# Tuning a minibinder against a glutamine amidotransferase

The target is a GMP synthase-like glutamine amidotransferase from Paraperlucidibaca, possibly a single domain of it: MSVKRAHVLQHVVFEGPGHIADWLSAQGAEVTTTAWYSGDRALPDLDDIDLLLCLGGPMSVHDNEQYPWLADERAYLQEAIARGVPTLGICLGAQQMALCMGADVTKNPVREIGWYPLVATDAAADVPAVWDDLCVLHWHSETFSLPAGAQQLASSAACATQAVLMGPRALALQCHLEITTVGLEALTLQCADELTKKGPSVQAAETLLQWPSATYHEMHDALTRLLSWLTSPTQ

The starting design is an 81-residue minibinder: DKYANFPDADLQTLADHAQRLGERLAEKLRNGEDVDAEHLQKLEEGLEALKNAKTREEKAQAIKMLEEVMNKMAEEERARR

Co-folded model of the target and the binder:
């Protein structure tokens, strides 16, 4: 069984689906995109998609005057989650999902930018147990509270809500399991000013860009297992 | 030296990660169908060097030892897919 149609909600040109695109290609999936940043406002019928992806971006969920489409996106996400459409939110996308579930999005105590391990929680969810000591890329300054009824799957030292299950097939990741070497180069170039803001959880650009490729391999394998679980008609 | 420009805190974070990933990969090799003795030996040598490192230079060298074998293993696994 494979994903036949995936839809991507993309907020900025330089934060694309990364490793998820490779996984979708291996599924033979048709991929459609709402590129909000280009003026695109079309949203497909939820009956026509097998996976909804809501990616990251440099804006805040609170920037509704500047980006009025944020509200339209949340309405669509809320319906997808309510209907049980497999949904994955990454960074900004996770925060949008959290708002849909009645949670708060606020400033994280520290800016978290770098390669740092996750810590598994004791949640009894039937999500693949990929979290403990998995080193992943982080790039965020905001966080979200745990929605009522949601299951916290993983944390990092700097952020409690790194992976949260917000419905039977609705997974929110504050971190970037999808990031590729090329994607990180683009992110580091386009958001270079954020690295100058320093902090105990902010790595140098050379650290980010020279991290071992084996880390990407382990991180992407974990994401592949999560995607397979998320889109599978499980027993 | 690849790691010469890393801030000390970042190098320590990398060292901690390399130790944990190296330990996981060594365990995977010990439990695999065919034990790759060369890779396992190199992982164990790098892990020991990392545990014994007392200077920044020793730490960086141990990390490079681990990175070389870990990256080769990752490349071989990708090729088998």
């Amino acid at each position: 069984m494979s994903v036949k149609r995936a839809h991507v909600l993309q907020h900025v040109v330089f934060e694309g689906p990364g490793h998820i695109a490779d996984w979708l290609s291996a599924q033979g999936a048709e991929v459609t995109t709402t590129a909000w940043y280009s003026g695109d406002r079309a949203l497909p019928d939820l009956d026509d998609i097998d996976l909804l992806l809501c990616l990251g971006g440099p804006m805040s969920v609170h920037d509704n005057e500047q980006y009025p489409w944020l509200a339209d996106e949340r309405a669509y996400l809320q319906e997808a989650i309510a209907r049980g459409v497999p949904t994955l939110g990454i960074c900004l996308g996770a925060q949008q999902m959290a708002l849909c579930m009645g949670a708060d999005v606020t400033k994280n105590p520290v800016r978290e930018i770098g390669w740092y391990p996750l810590v598994a929680t004791d949640a009894a969810a039937d999500v693949p147990a990929v979290w403990d000591d998995l080193c992943v890329l982080h790039w965020h300054s905001e966080t979200f509270s745990l929605p009522a009824g949601a299951q916290q799957l993983a944390s990092s030292a700097a952020c409690a809500t790194q992976a949260v299950l917000m419905g039977p097939r609705a997974l929110a990741l504050q971190c970037h399991l999808e990031i590729t070497t090329v994607g990180l180069e683009a992110l580091t170039l386009q958001c270079a000013d954020e690295l100058t803001k320093k902090g105990p959880s902010v790595q140098a650009a050379e650290t980010l860009l020279q991290w071992p490729s084996a880390t990407y391999h382990e991180m992407h394998d974990a994401l592949t297992r999560l995607l397979s679980w998320l889109t599978s008609p499980t027993q | 030296d690849k790691y010469a420009n890393f801030p000390d805190a970042d190098l320590q974070t990398l060292a901690d990660h390399a130790q944990r990933l190296g330990e996981r990969l060594a365990e995977k090799l010990r439990n695999g169908e065919d034990v790759d003795a060369e890779h396992l030996q190199k992982l164990e040598e790098g892990l020991e060097a990392l545990k014994n490192a007392k200077t920044r230079e020793e730490k960086a060298q141990a990390i490079k030892m681990l990175e070389e074998v870990m990256n080769k293993m990752a490349e071989e696994e990708r090729a088998r897919r």

The site centers on target residues 202 to 221, two helical stretches and their adjoining loops, flanked by strand residues including Tyr116, Asp133 and Cys135. The binder meets it with an N-terminal loop, helix 1 and helix 3. Every structure and binding outcome described here is computed, not measured.

Each mutant is made from the working design, the best so far, and compared with it.

## 1. L21K

Binder Leu21, in helix 1, rests against target Ala214. On a first look, L21K is predicted to hurt binding, and it is dropped.

Lys21 forms a salt bridge with target Glu218, but binder Arg24 loses its own bridge to that residue. The swap probably just trades one ion pair for another while giving up a nonpolar contact.

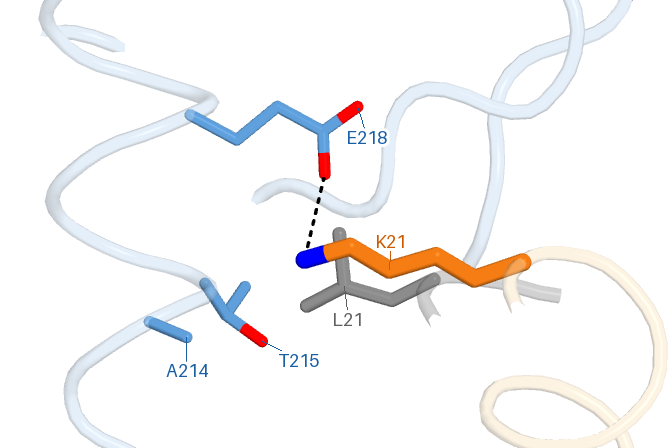
L21K beside target Ala214, Thr215 and Glu218, with the old side chain gray, the new one orange and target residues blue. Only one of the repeated predictions is pictured each time, with dashes for its possible hydrogen bonds; the discussion ignores those that don't recur across predictions.

## 2. L14M and N71D

Binder Leu14, in helix 1, lies against target Trp211 and Pro212. Asn71, in helix 3, hydrogen bonds to target Ser213 and the backbone of Ala214. The double mutant performs better than the working design in the prediction, and both swaps are carried forward.

Met14 keeps leucine's partners. Asp71 keeps asparagine's bonds and adds one to the Ser213 backbone. These target residues begin a helix, where exposed backbone NH groups welcome a carboxylate. That may explain the gain, although neither swap is tested alone.

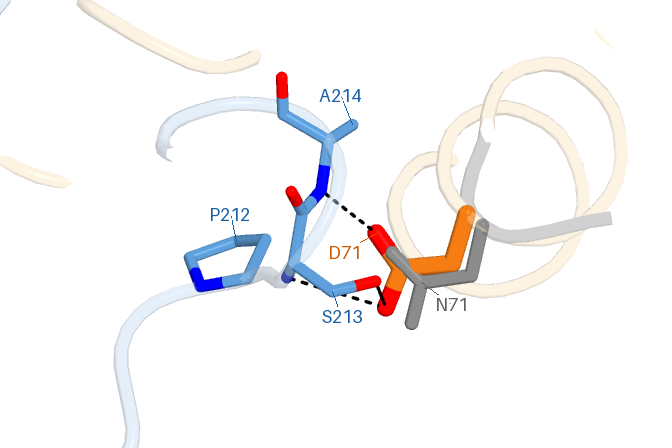
N71D with target Pro212, Ser213 and Ala214.

## 3. F6S and H17M

Binder Phe6, in the N-terminal loop, covers target Thr207 and Gln210. His17, in helix 1, nestles against target Cys135, Trp211 and Thr215, hydrogen bonding to the last. For this mutant, predicted binding deteriorates sharply, and it is discarded.

The binder adopts a different pose, with Ser6 bonded to the backbone of target Ser38 and Met17 among target Val13, Phe14, Ala186, Leu189 and Gln190. One or both of the original rings probably anchor it at the original site.

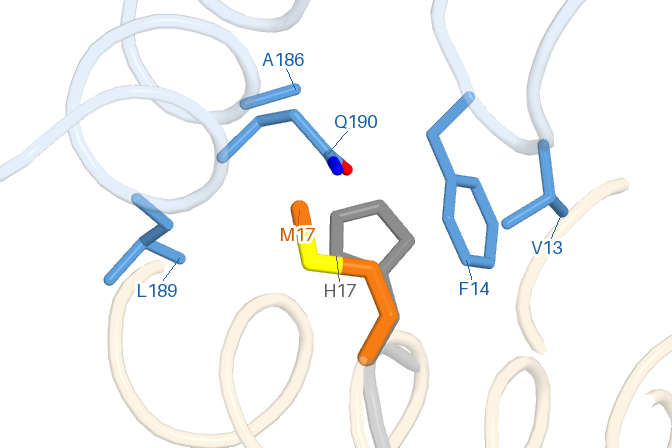
H17M with target Val13, Phe14, Ala186, Leu189 and Gln190, the earlier binder superimposed on the mutant's pose.

## 4. M70A

Binder Met70, in helix 3, only grazes target Ala214. M70A looks neutral for predicted binding, so the working design stands.

Ala70 is just as peripheral, and binder Leu21 slips off Ala214 at no evident cost. The long methionine seems to contribute little here.

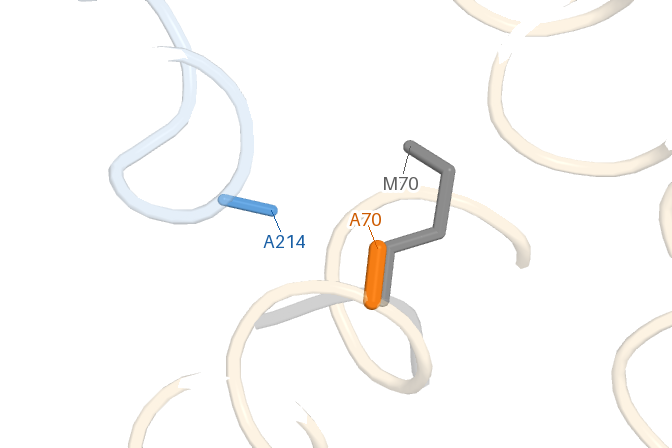
M70A next to target Ala214.

## 5. D10E and E67D

Binder Asp10, in helix 1, touches target Gln203 and hydrogen bonds to Thr207 and the Ala204 backbone. Glu67, in helix 3, leans on target Pro212. Against the target, this form is predicted to perform far worse than the working design, and neither swap is kept.

Glu10 loses the Ala204 bond, and binder Lys2, Pro7 and Thr13 also lose contacts. Asp67 gains bonds to the backbone of target Ser213 and Ala214, which Asp71 already serves. Both charges are conserved, so side-chain length probably matters at one or both positions.

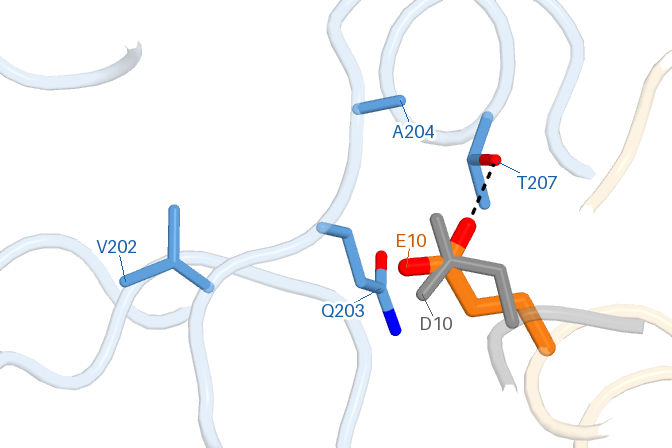
D10E with target Val202, Gln203, Ala204 and Thr207.

## 6. Q19E

Binder Gln19, in helix 1, has no lasting contact with the target. With Q19E, computed binding persists essentially unchanged, and the swap is set aside.

Glu19 makes no steady contact either, so the added charge presumably has little to act on.

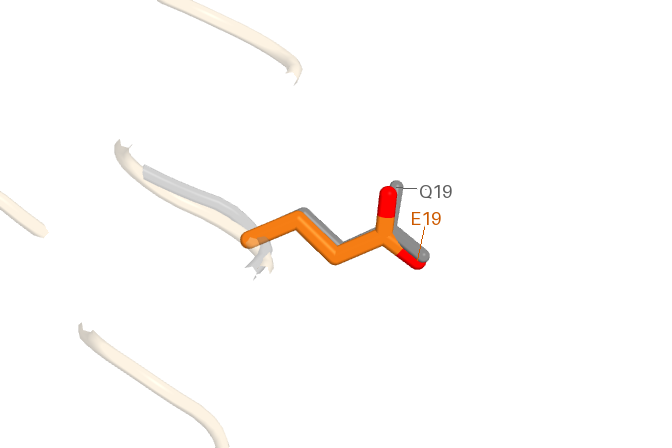
Q19E, with no target residue near enough to draw.

## 7. A74L and E77D

In helix 3, binder Ala74 sits against target Ala214 and His217, while Glu77 touches and hydrogen bonds to His217. Together the swaps appear binding-neutral in the prediction, and the pair is not adopted.

Leu74 extends its contacts to target Ser213, but Asp71 loses its hold on that serine, and Asp77 has no steady partner. The extra packing may be offset by the lost hydrogen bonds.

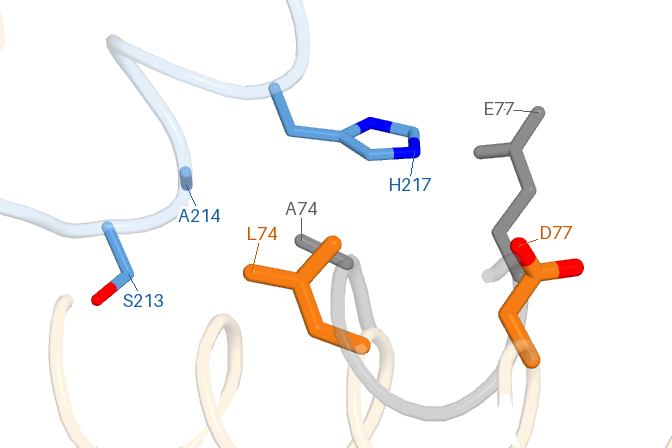
A74L and E77D with target Ser213, Ala214 and His217.

## 8. E67K and E77K

These swaps reverse two charges on binder helix 3, where Glu67 meets target Pro212 and Glu77 bonds to target His217. The mutant is predicted to perform on a par with the working design, which stays.

Lys67 still touches Pro212, suggesting that this contact depends more on a long aliphatic stem than on charge. Lys77 leaves His217, but binder Arg78 picks up a hydrogen bond to it, perhaps compensating.

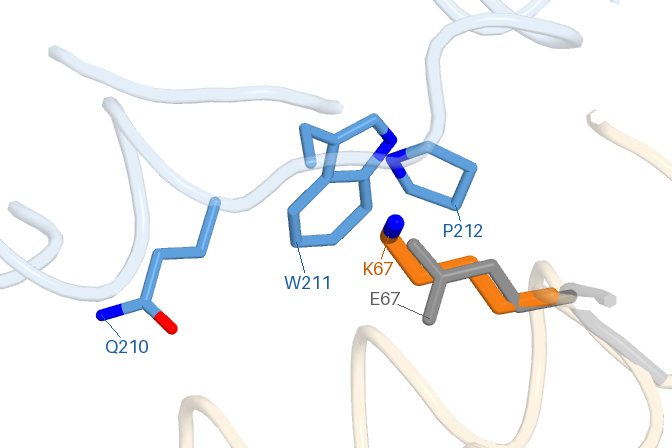
E67K with target Gln210, Trp211 and Pro212.

## 9. R24I and R81E

Binder Arg24, in helix 1, forms a salt bridge with target Glu218, and the C-terminal Arg81 forms one with target Asp221. For this mutant, expected binding deteriorates severely, and it is rejected.

The model finds no reliable placement for the binder, so new contacts cannot be assigned. Removing one positive charge and reversing another probably spoils the match to these acidic residues, though the share of each swap is unknown.

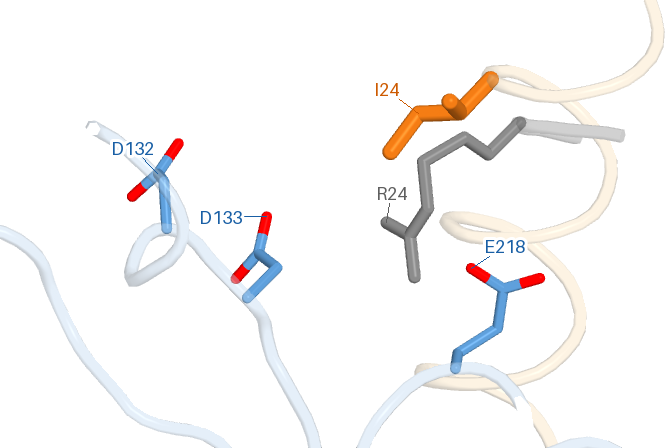
R24I with target Asp132, Asp133 and Glu218.

## 10. E77D

Binder Glu77, which touches and hydrogen bonds to target His217, is now shortened on its own. E77D is predicted to help binding, and it joins the working design.

Asp77 makes the same contacts, so these alone do not explain the gain. A shorter side chain may give up less freedom on forming the bond. In mutant 7 the same aspartate fails to engage His217, suggesting that the benefit depends on the neighbor at position 74.

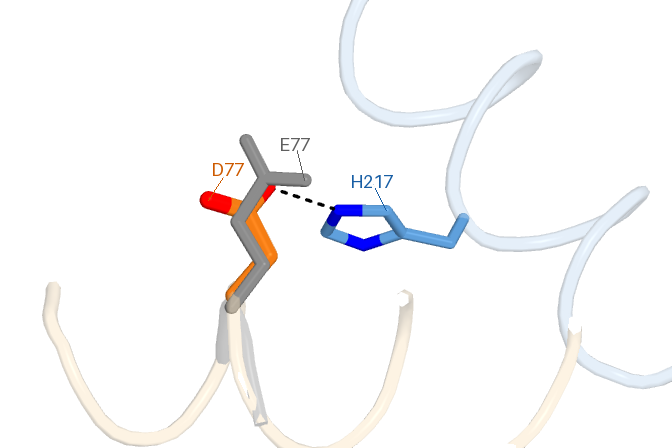
E77D beside target His217.

## 11. R20S and M70A

Binder Arg20, in helix 1, lies against target Asp133 and forms a salt bridge with it, while Met70 skims target Ala214. This form performs far worse than the working design in the prediction, and it is dropped.

Ser20 hardly reaches Asp133, and Ala70 remains marginal. Farther away, binder Lys2 and Asp10 lose their hydrogen bonds to the target backbone. Since M70A alone is neutral in the earlier background, suspicion falls on R20S or on the combination.

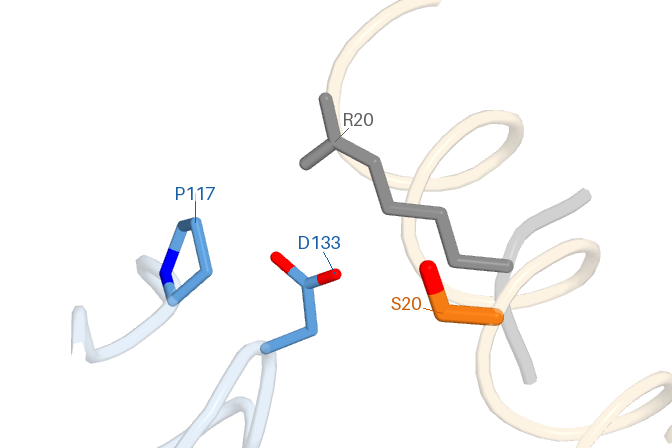
R20S with target Pro117 and Asp133.

## 12. R78E

Binder Arg78, in helix 3, rests on target His217. For the R78E mutant, predicted binding holds about level, and arginine is retained.

Glu78 keeps the contact and adds a hydrogen bond. Histidine can donate or accept such bonds, which may be why it tolerates either charge here.

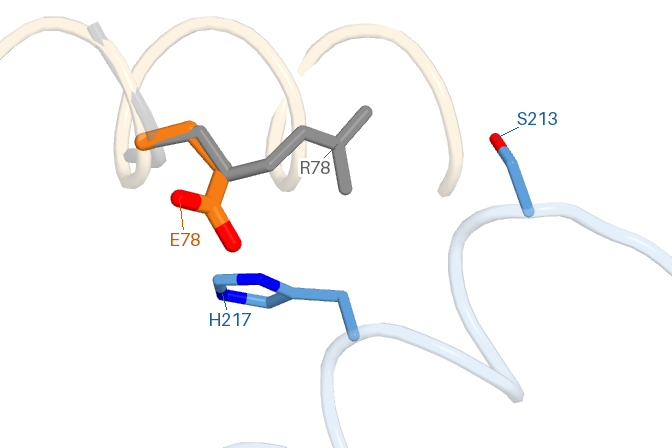
R78E with target Ser213 and His217.

## 13. N5A

Binder Asn5, in the N-terminal loop, brushes target Glu206. N5A seems to leave computed binding where it was, and it is not carried forward.

Ala5 touches Glu206 just as lightly, so the amide apparently does little for the interface.

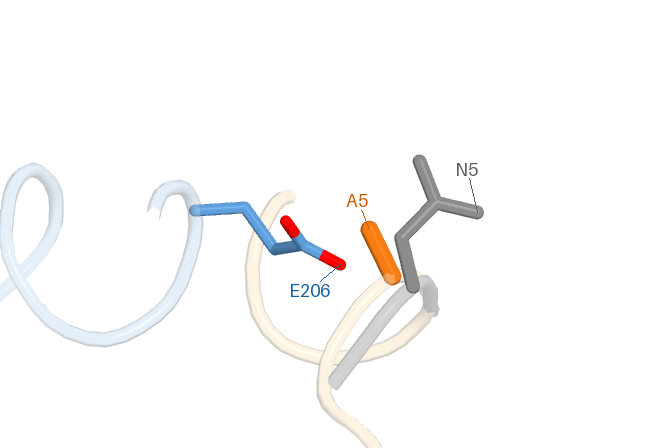
N5A beside target Glu206.

## 14. R20S and L21M

In helix 1, binder Arg20 pairs with target Asp133, and Leu21 contacts target Ala214. Against the target, the double mutant is expected to perform about as well as the working design, which remains in place.

This time Ser20 hydrogen bonds to Asp133, while Met21 spans Ala214 and Glu218. The Arg20 salt bridge therefore looks dispensable in some settings, perhaps when another polar bond replaces it.

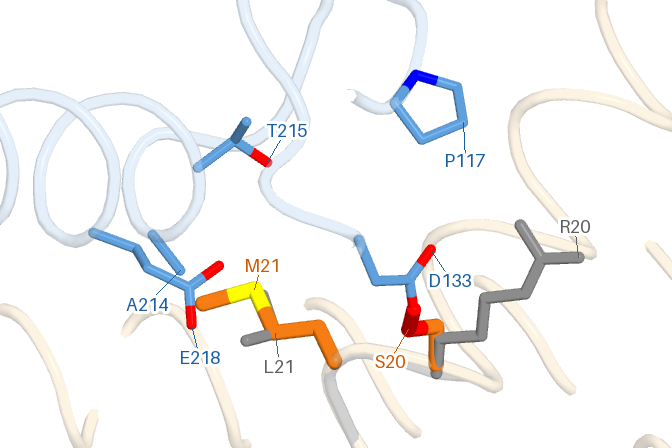
R20S and L21M with target Pro117, Asp133, Ala214, Thr215 and Glu218.

## 15. A26V

Binder Ala26, in helix 1, makes no consistent target contact. With A26V, modelled binding stays about the same, and the swap is left out.

Val26 is likewise clear of the target, so its extra bulk probably has no bearing on the interface.

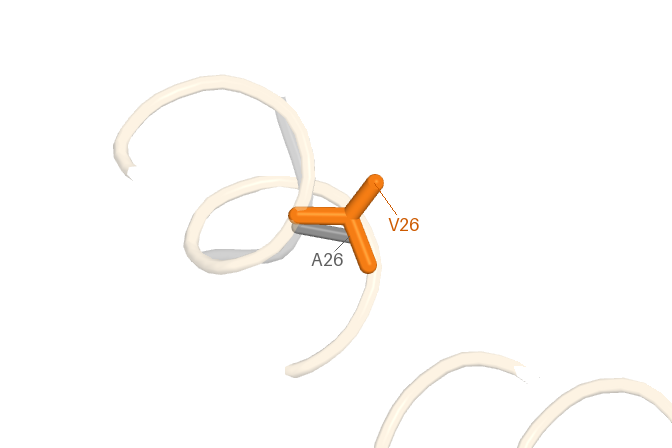
A26V, with no target residue close enough to show.

## 16. R20M and A74P

Binder Arg20 bridges to target Asp133, and Ala74 fits against target Ala214 and His217. The two swaps are predicted to hurt binding badly, and both are discarded.

Met20 touches Asp133 without a polar bond, and binder Arg24 also loses its bridge to that aspartate. Pro74 has no steady contact, and Asp71 loosens from target Ser213. Proline lacks the backbone NH that a helix needs and may distort helix 3. Either this or the unpaired Asp133 could account for the decline.

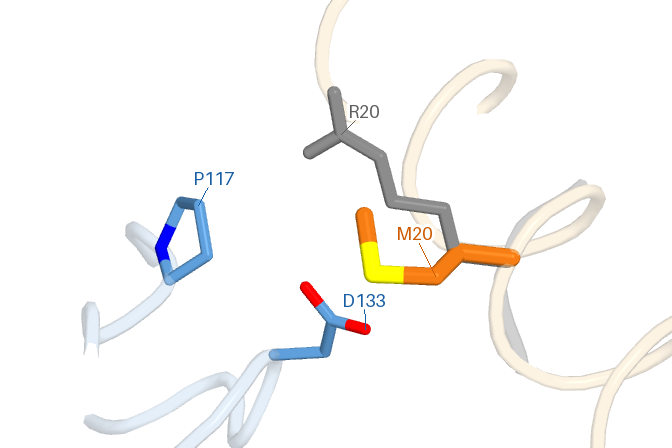
R20M with target Pro117 and Asp133.

## 17. L21M

Binder Leu21, which contacts target Ala214, now changes to methionine alone. This form is predicted to perform on a par with the working design, so leucine stays.

Met21 keeps Ala214 and also reaches target Glu218. Set beside L21K, this suggests that the position prefers a nonpolar side chain but is flexible about its shape.

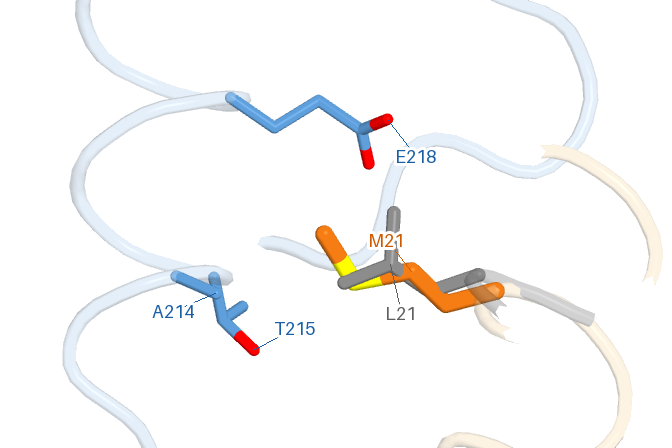
L21M with target Ala214, Thr215 and Glu218.

## 18. E67D and R78Q

In helix 3, binder Glu67 lies against target Pro212, and Arg78 against target His217. For this mutant, predicted binding deteriorates greatly, and it is not kept.

Gln78 scarcely touches His217. Asp67 bonds to the backbone of target Ser213 and Ala214, while Asp71 loses both of those bonds. The two aspartates seem to compete for one site. Both mutants containing E67D fare much worse, which points to that swap, although it is never tested alone.

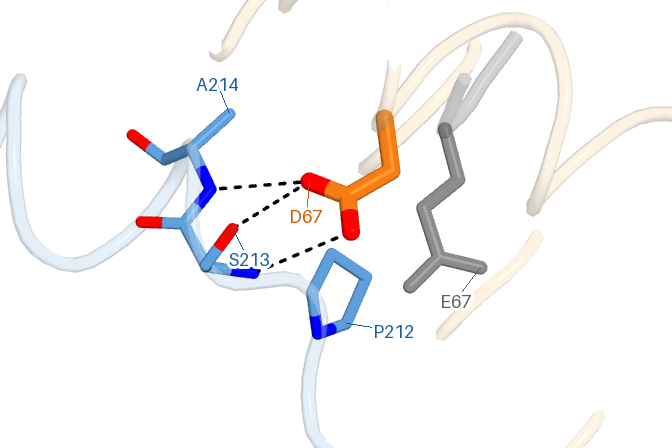
E67D with target Pro212, Ser213 and Ala214.

## What this target wants from a binder

The best design is mutant 10, which carries L14M, N71D and E77D: DKYANFPDADLQTMADHAQRLGERLAEKLRNGEDVDAEHLQKLEEGLEALKNAKTREEKAQAIKMLEEVMDKMAEEDRARR

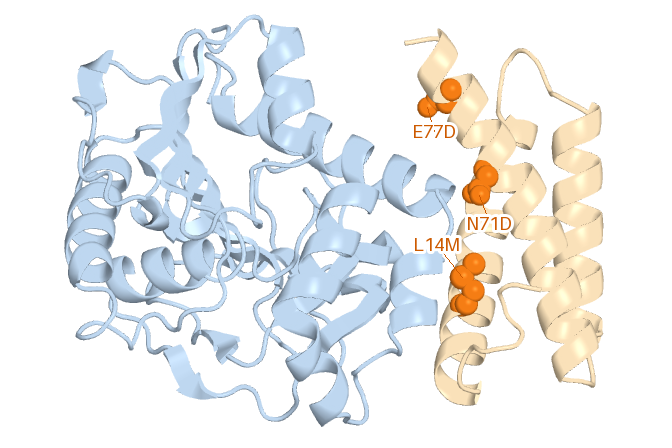
The final complex, with the target pale blue, the binder pale orange and the side chains that differ from the start as orange spheres.

This design is predicted to bind better than the start, with a confidently modelled interface. On helix 3, the predictions favor Asp71 at the backbone of target Ser213 and Ala214, a small Ala74, and Asp77 bonded to target His217. On helix 1, they favor nonpolar side chains at binder positions 14 and 21, with Met14 against target Trp211 and Pro212 and leucine or methionine at 21 against Ala214.

They also support keeping the rings of binder Phe6 and His17 and the short carboxylate of Asp10, although these are changed only in pairs. The same caution applies to Arg24 and Arg81, which face target Asp133, Glu218 and Asp221. Binder position 20 seems to need a polar bond to Asp133, with arginine the safer choice.

Binder positions 5, 19, 26, 70 and 78 each tolerate the single swap tried. The predictions argue against lysine at 21 and, less directly, against aspartate at 67, proline at 74, or removing the positive charges that face the target's acidic residues.